Designing a minibinder against PaREP1

The binder covers a mostly helical face of PaREP1, from Pyrobaculum, where alanines and larger hydrophobic residues lie among charged side chains, with short strands at one edge. The 92-residue minibinder meets it mainly through its second and third helices. All structures and binding outcomes here are computed predictions, not measurements.

Target sequence: MYKNAAGKAFQAVKAYLAAVAAEKREALAQYYPGERTVQKKKVAVIDLLIAYMPTTRMKEVAARLGDRELELVVEKALDLHQFQYNGLDREGVFSRYTTLEIVERDVKDVVEFVKRRIKSGT

Starting binder: DDDDDDELRARLEEKLREIDELQAALRELRDKGEFGDVVDELLDMLDDIKTFIDIMLSVPPSPPSRKALRAFLRFLPAVLAAIRRIIKALSS

Each round makes paired replacements in the running best, initially the starting binder. Residues belong to the binder unless marked as the target's.

Round 1. The L42→F/I49→M variant is predicted to bind far more weakly than the running best. In helix 2, L42 rests against target Y52, while I49 only grazes target A15. The variant has no reliable placement on the target, so contacts cannot identify the cause. The starting binder stays.

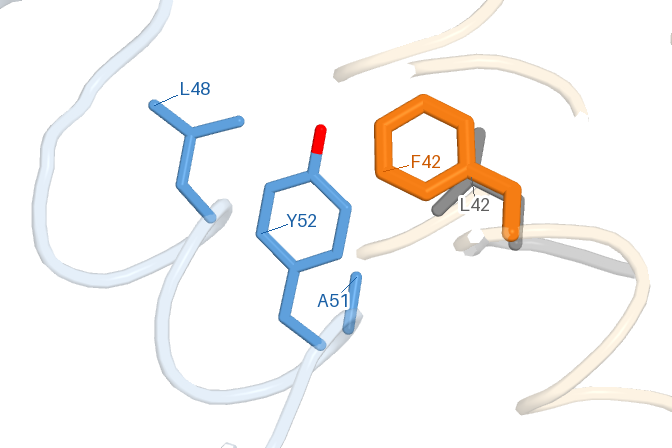
L42→F beside target L48, A51 and Y52, with the old side chain gray, the new one orange and target residues blue. Throughout, dashed lines are the polar contacts of just the one model drawn; the discussion ignores those that don't recur across predictions.

Round 2. If R74→Y/V79→F is introduced, binding is expected to weaken. In helix 3, R74 makes no lasting contact, whereas V79 lies on target A19 and A22. A phenyl ring may crowd that close fit, though the variant's placement is too uncertain to tell. Neither replacement is kept.

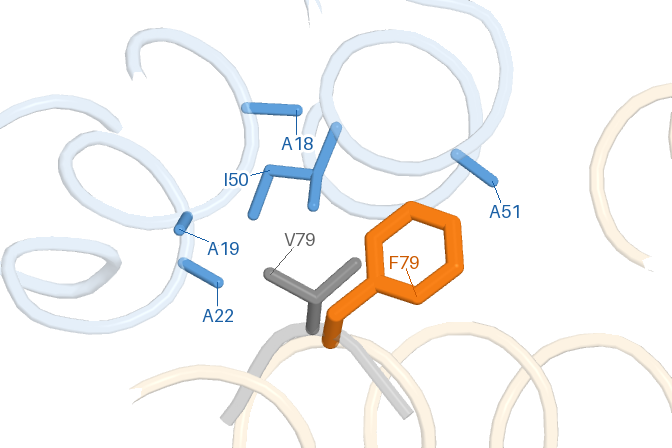
V79→F with target A18, A19 and A22.

Round 3. With I86→V/L90→P, predicted engagement is comparable to the running best. The shorter V86 retains target V43 and L48 but lets go of target D47. P90 trades leucine's contact with target K41 for a backbone hydrogen bond to target K42, while S92 loses its own to target K41. The running best is unchanged.

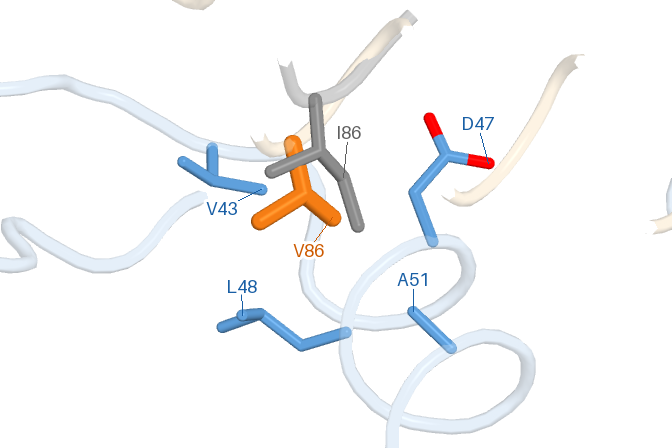
I86→V with target V43, D47 and L48.

Round 4. The L42→F/A78→V change greatly hurts predicted binding and is dropped. Originally A78 touches target A22 and L42 touches target Y52; the variant cannot be placed reliably. F42 recurring with a different partner makes its bulk the likelier culprit.

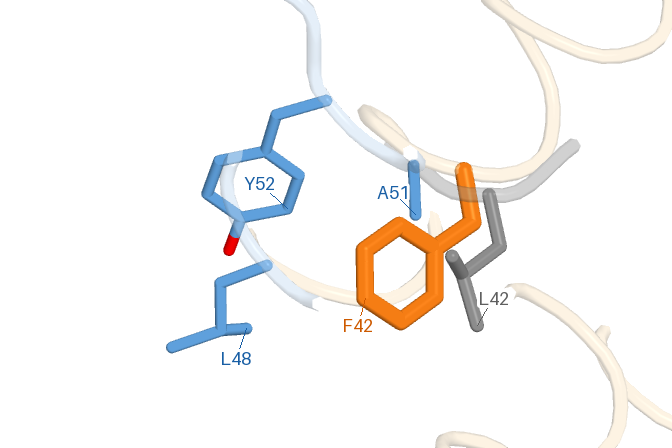
L42→F with target L48, A51 and Y52.

Round 5. The E41→I/V59→Q variant is a weaker binder in the prediction and is set aside. E41 leans on target Y52, and V59, in the loop after helix 2, on target K115. With no dependable structure for the variant, the loss is unexplained.

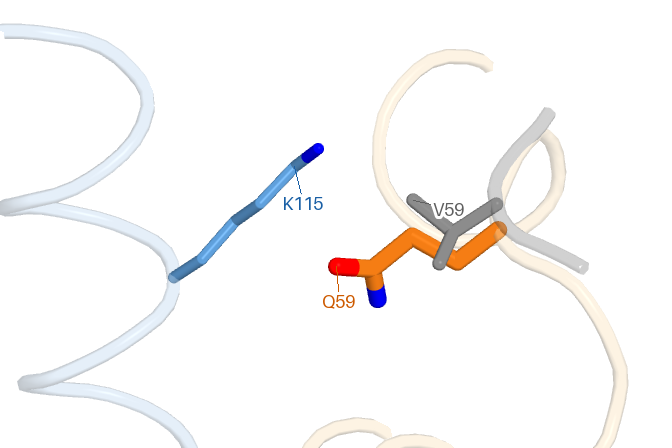
V59→Q beside target K115.

Round 6. Introducing D44→A/F75→M improves predicted binding greatly, making this the running best. Position 44 has no steady contact either way. F75 reaches only target E23, whereas M75 also meets target Y16, A19 and V20. Flexible methionine plausibly fits this hydrophobic patch better, although alanine's preference for helices may contribute.

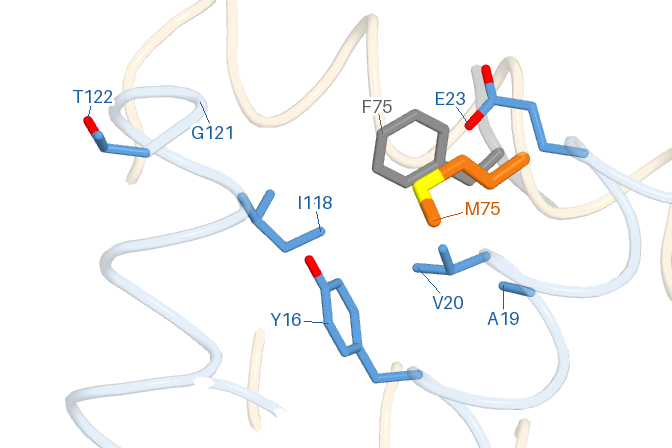
F75→M among target Y16, A19, V20 and E23.

Round 7. The computed effect of F52→M/K67→R is improved engagement, and both carry forward. M52 meets target A12, V114 and I118, just as F52 does. R67 loses lysine's faint contact with target I118 and K119. Nearby, T51 gains a hydrogen bond to target Q11, but other contacts vanish, leaving no clear explanation.

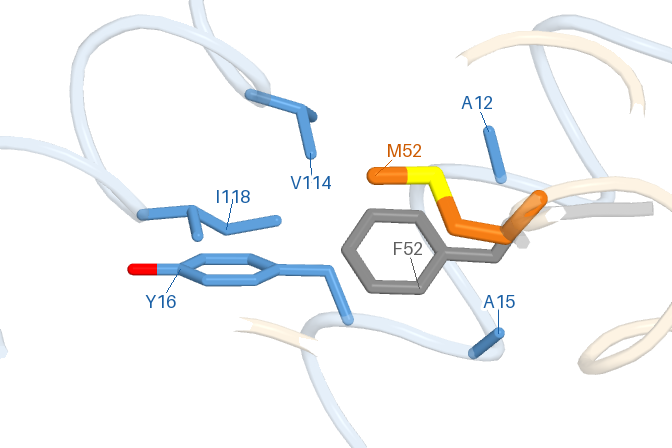
F52→M with target A12, V114 and I118.

Round 8. The M45→F/R85→K change severely hurts predicted binding and is discarded. M45 spans target K14, A18 and A51, and R85 forms a salt bridge with target D47. No reliable complex emerges. A rigid ring may not fit where methionine does, but the shorter lysine could also matter.

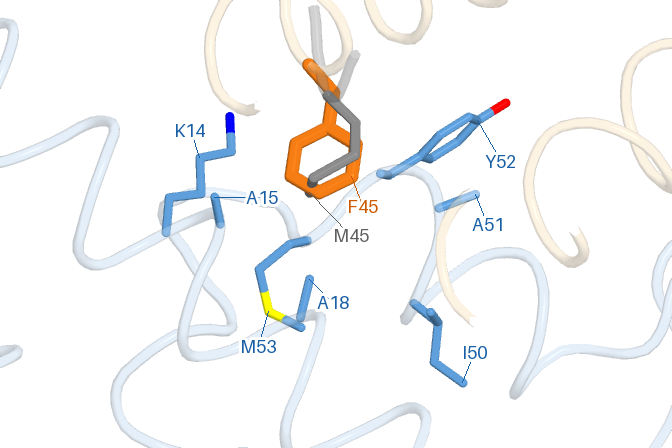
M45→F with target K14, A18 and A51.

Round 9. The D48→A/F72→L variant is predicted to bind more strongly and becomes the running best. A48 still touches target Q11 but gives up aspartate's hydrogen bond to it and salt bridge to target K14. L72, like F72, contacts target I118. M52 shifts toward target A15 and Y16, and I55 gains target K115. Smaller side chains may let the helices settle closer, outweighing the lost polar bonds.

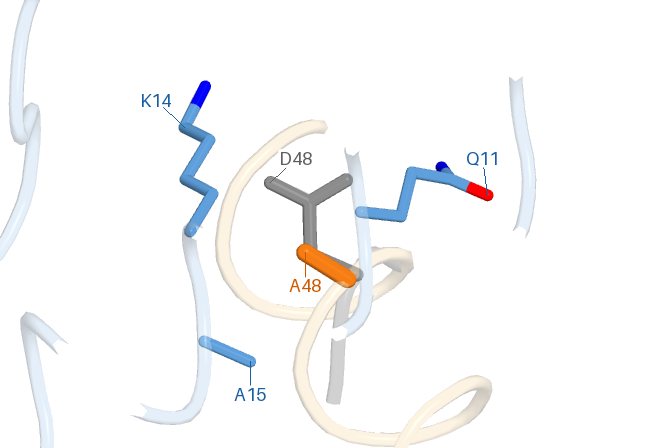
D48→A beside target Q11 and K14.

Round 10. If A48→L/A89→G is introduced, predicted binding falls sharply, so both alanines stay. L48 reaches target K14 as well as Q11, but T51 loses target K8 and I83 loses target A51. Position 89 only brushes the target strand in either form. Leucine may push the binder outward, or glycine may loosen helix 3.

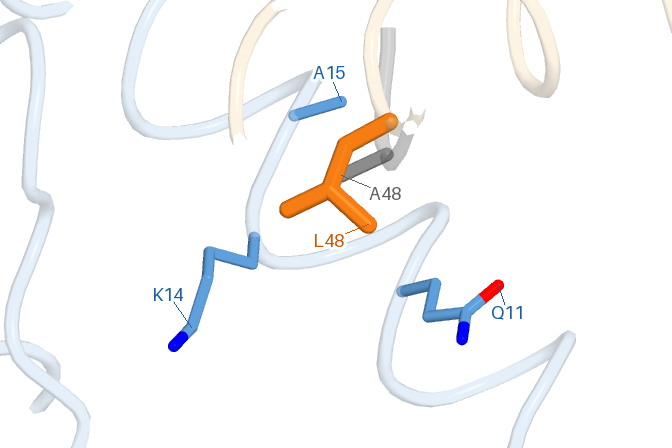
A48→L beside target Q11 and K14.

Round 11. With M56→W/V79→W, predicted engagement is greatly reduced, and neither is kept. W56 leaves target K115 and I118 for K119. W79 adds target A15 and A22 to valine's partners, target A18 and A19, yet M45, A48 and T51 lose contacts. The large rings may prop helix 2 away from the surface.

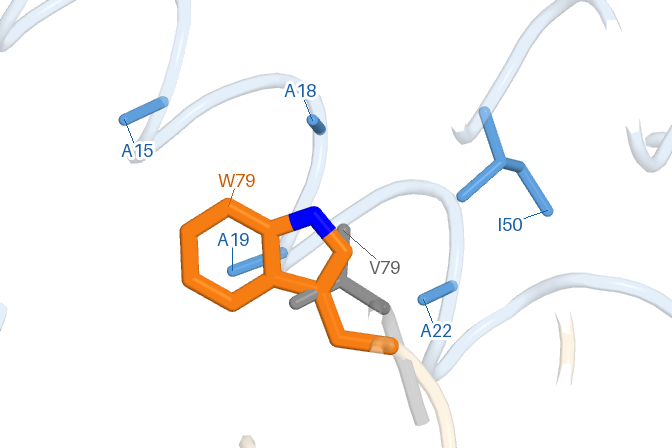
W79 replacing V79 over target A15, A18, A19 and A22.

Round 12. The V38→I/P64→D change is neutral for predicted binding and is not adopted. Binder I38, in helix 2, keeps target V38 and adds target Y52. D64, like proline, only skims target K119. Small gains appear offset by L90 and S92 losing target K41.

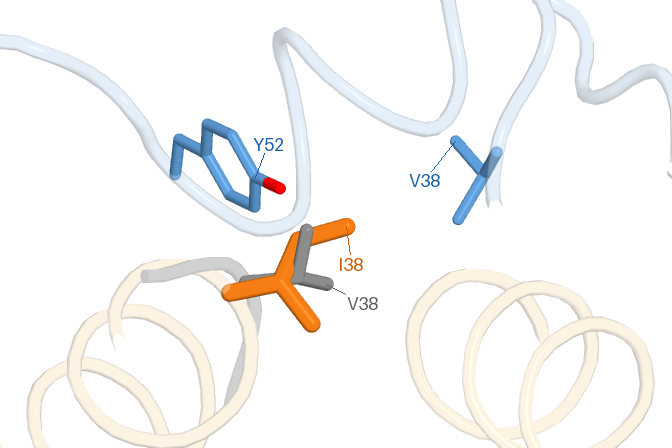
Binder V38→I beside target V38 and Y52.

Round 13. The V38→Y/A68→W variant is predicted to be a weaker binder and is dropped. Binder Y38 also keeps target V38 and adds Y52. In helix 3, W68 retains target K119 but loses alanine's contact with target I118. Either ring may be too large for its site.

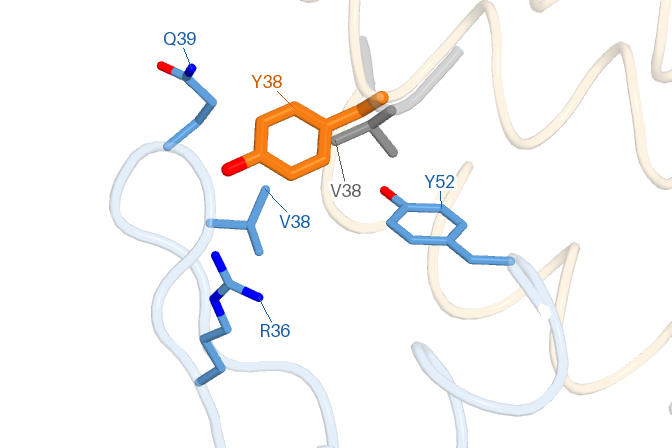
Binder V38→Y with target V38, Q39 and Y52.

Round 14. Introducing L42→I/V79→S leaves predicted binding about the same, so the running best stands. I42 sits against target A51, which leucine now only grazes. S79 exchanges valine's contacts with target A18 and A19 for a hydrogen bond to the latter's backbone. Position 79 thus seems to tolerate a small polar group.

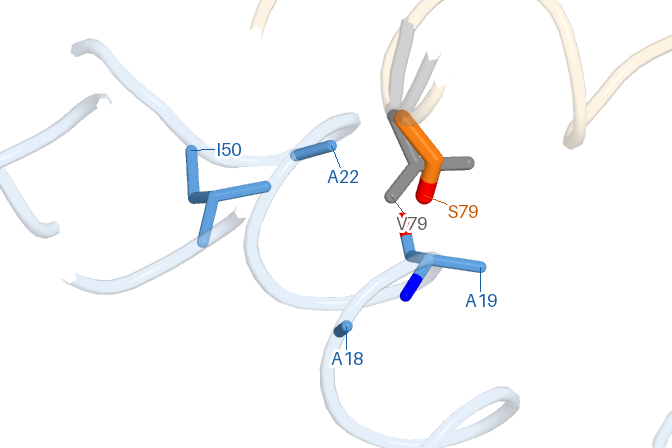
V79→S with target A18, A19 and A22.

Round 15. R67→H/R85→Q gives computed engagement comparable to the running best and is not retained. H67 turns a faint contact with target K119 into a hydrogen bond to its backbone. Q85 swaps the salt bridge to target D47 for a hydrogen bond and removes a positive charge beside target R25, effects that may cancel.

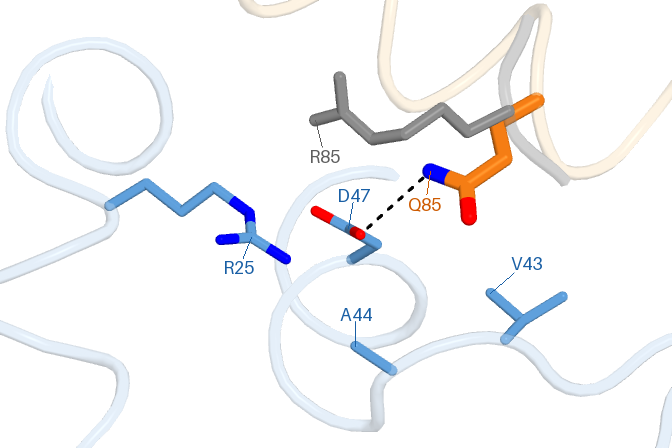
R85→Q with target R25 and D47.

Round 16. The V79→D/R85→E change greatly hurts predicted binding and is discarded. D79 still lies on target A18 and A19, probably at the cost of burying a charge. E85 loses arginine's salt bridge and makes no lasting contact, plausibly repelled by target D47.

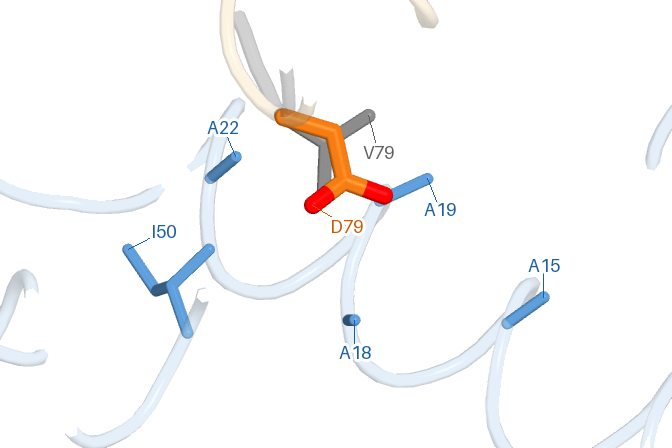
V79→D with target A15, A18 and A19.

The best design overall comes from round 9 and carries D44→A/D48→A/F52→M/K67→R/F72→L/F75→M. It is predicted to bind far better than the start, with a confidently modelled interface.

Final binder: DDDDDDELRARLEEKLREIDELQAALRELRDKGEFGDVVDELLAMLDAIKTMIDIMLSVPPSPPSRRALRALLRMLPAVLAAIRRIIKALSS

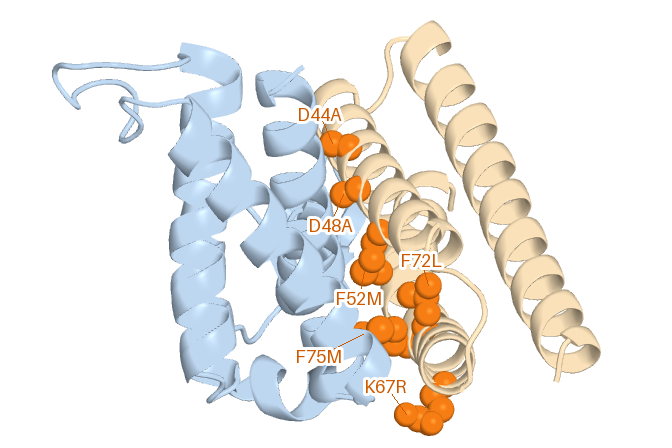
The final complex, with the target pale blue, the binder pale orange and side chains that differ from the start as orange spheres.

The predictions favor compact or flexible hydrophobic side chains across this face, though paired replacements leave individual contributions uncertain. Methionine suits position 45 against target K14, A18 and A51, position 52 against target A15, Y16 and I118, and position 75 against target Y16 and A19. M56, A68 and L72 surround target I118, while A48 and T51 meet target Q11. Toward the strands, I83 covers target A51, and isoleucine or valine at 86 covers target V43 and L48.

Positions 38 and 42 accept isoleucine. Position 79 appears to need a small uncharged residue such as valine or serine, and position 85 does well with arginine or glutamine facing target D47. The predictions disfavor variants with new aromatic rings at 38, 42, 45, 56, 68 or 79, with acidic residues at 79 and 85, or with leucine at 48 alongside glycine at 89.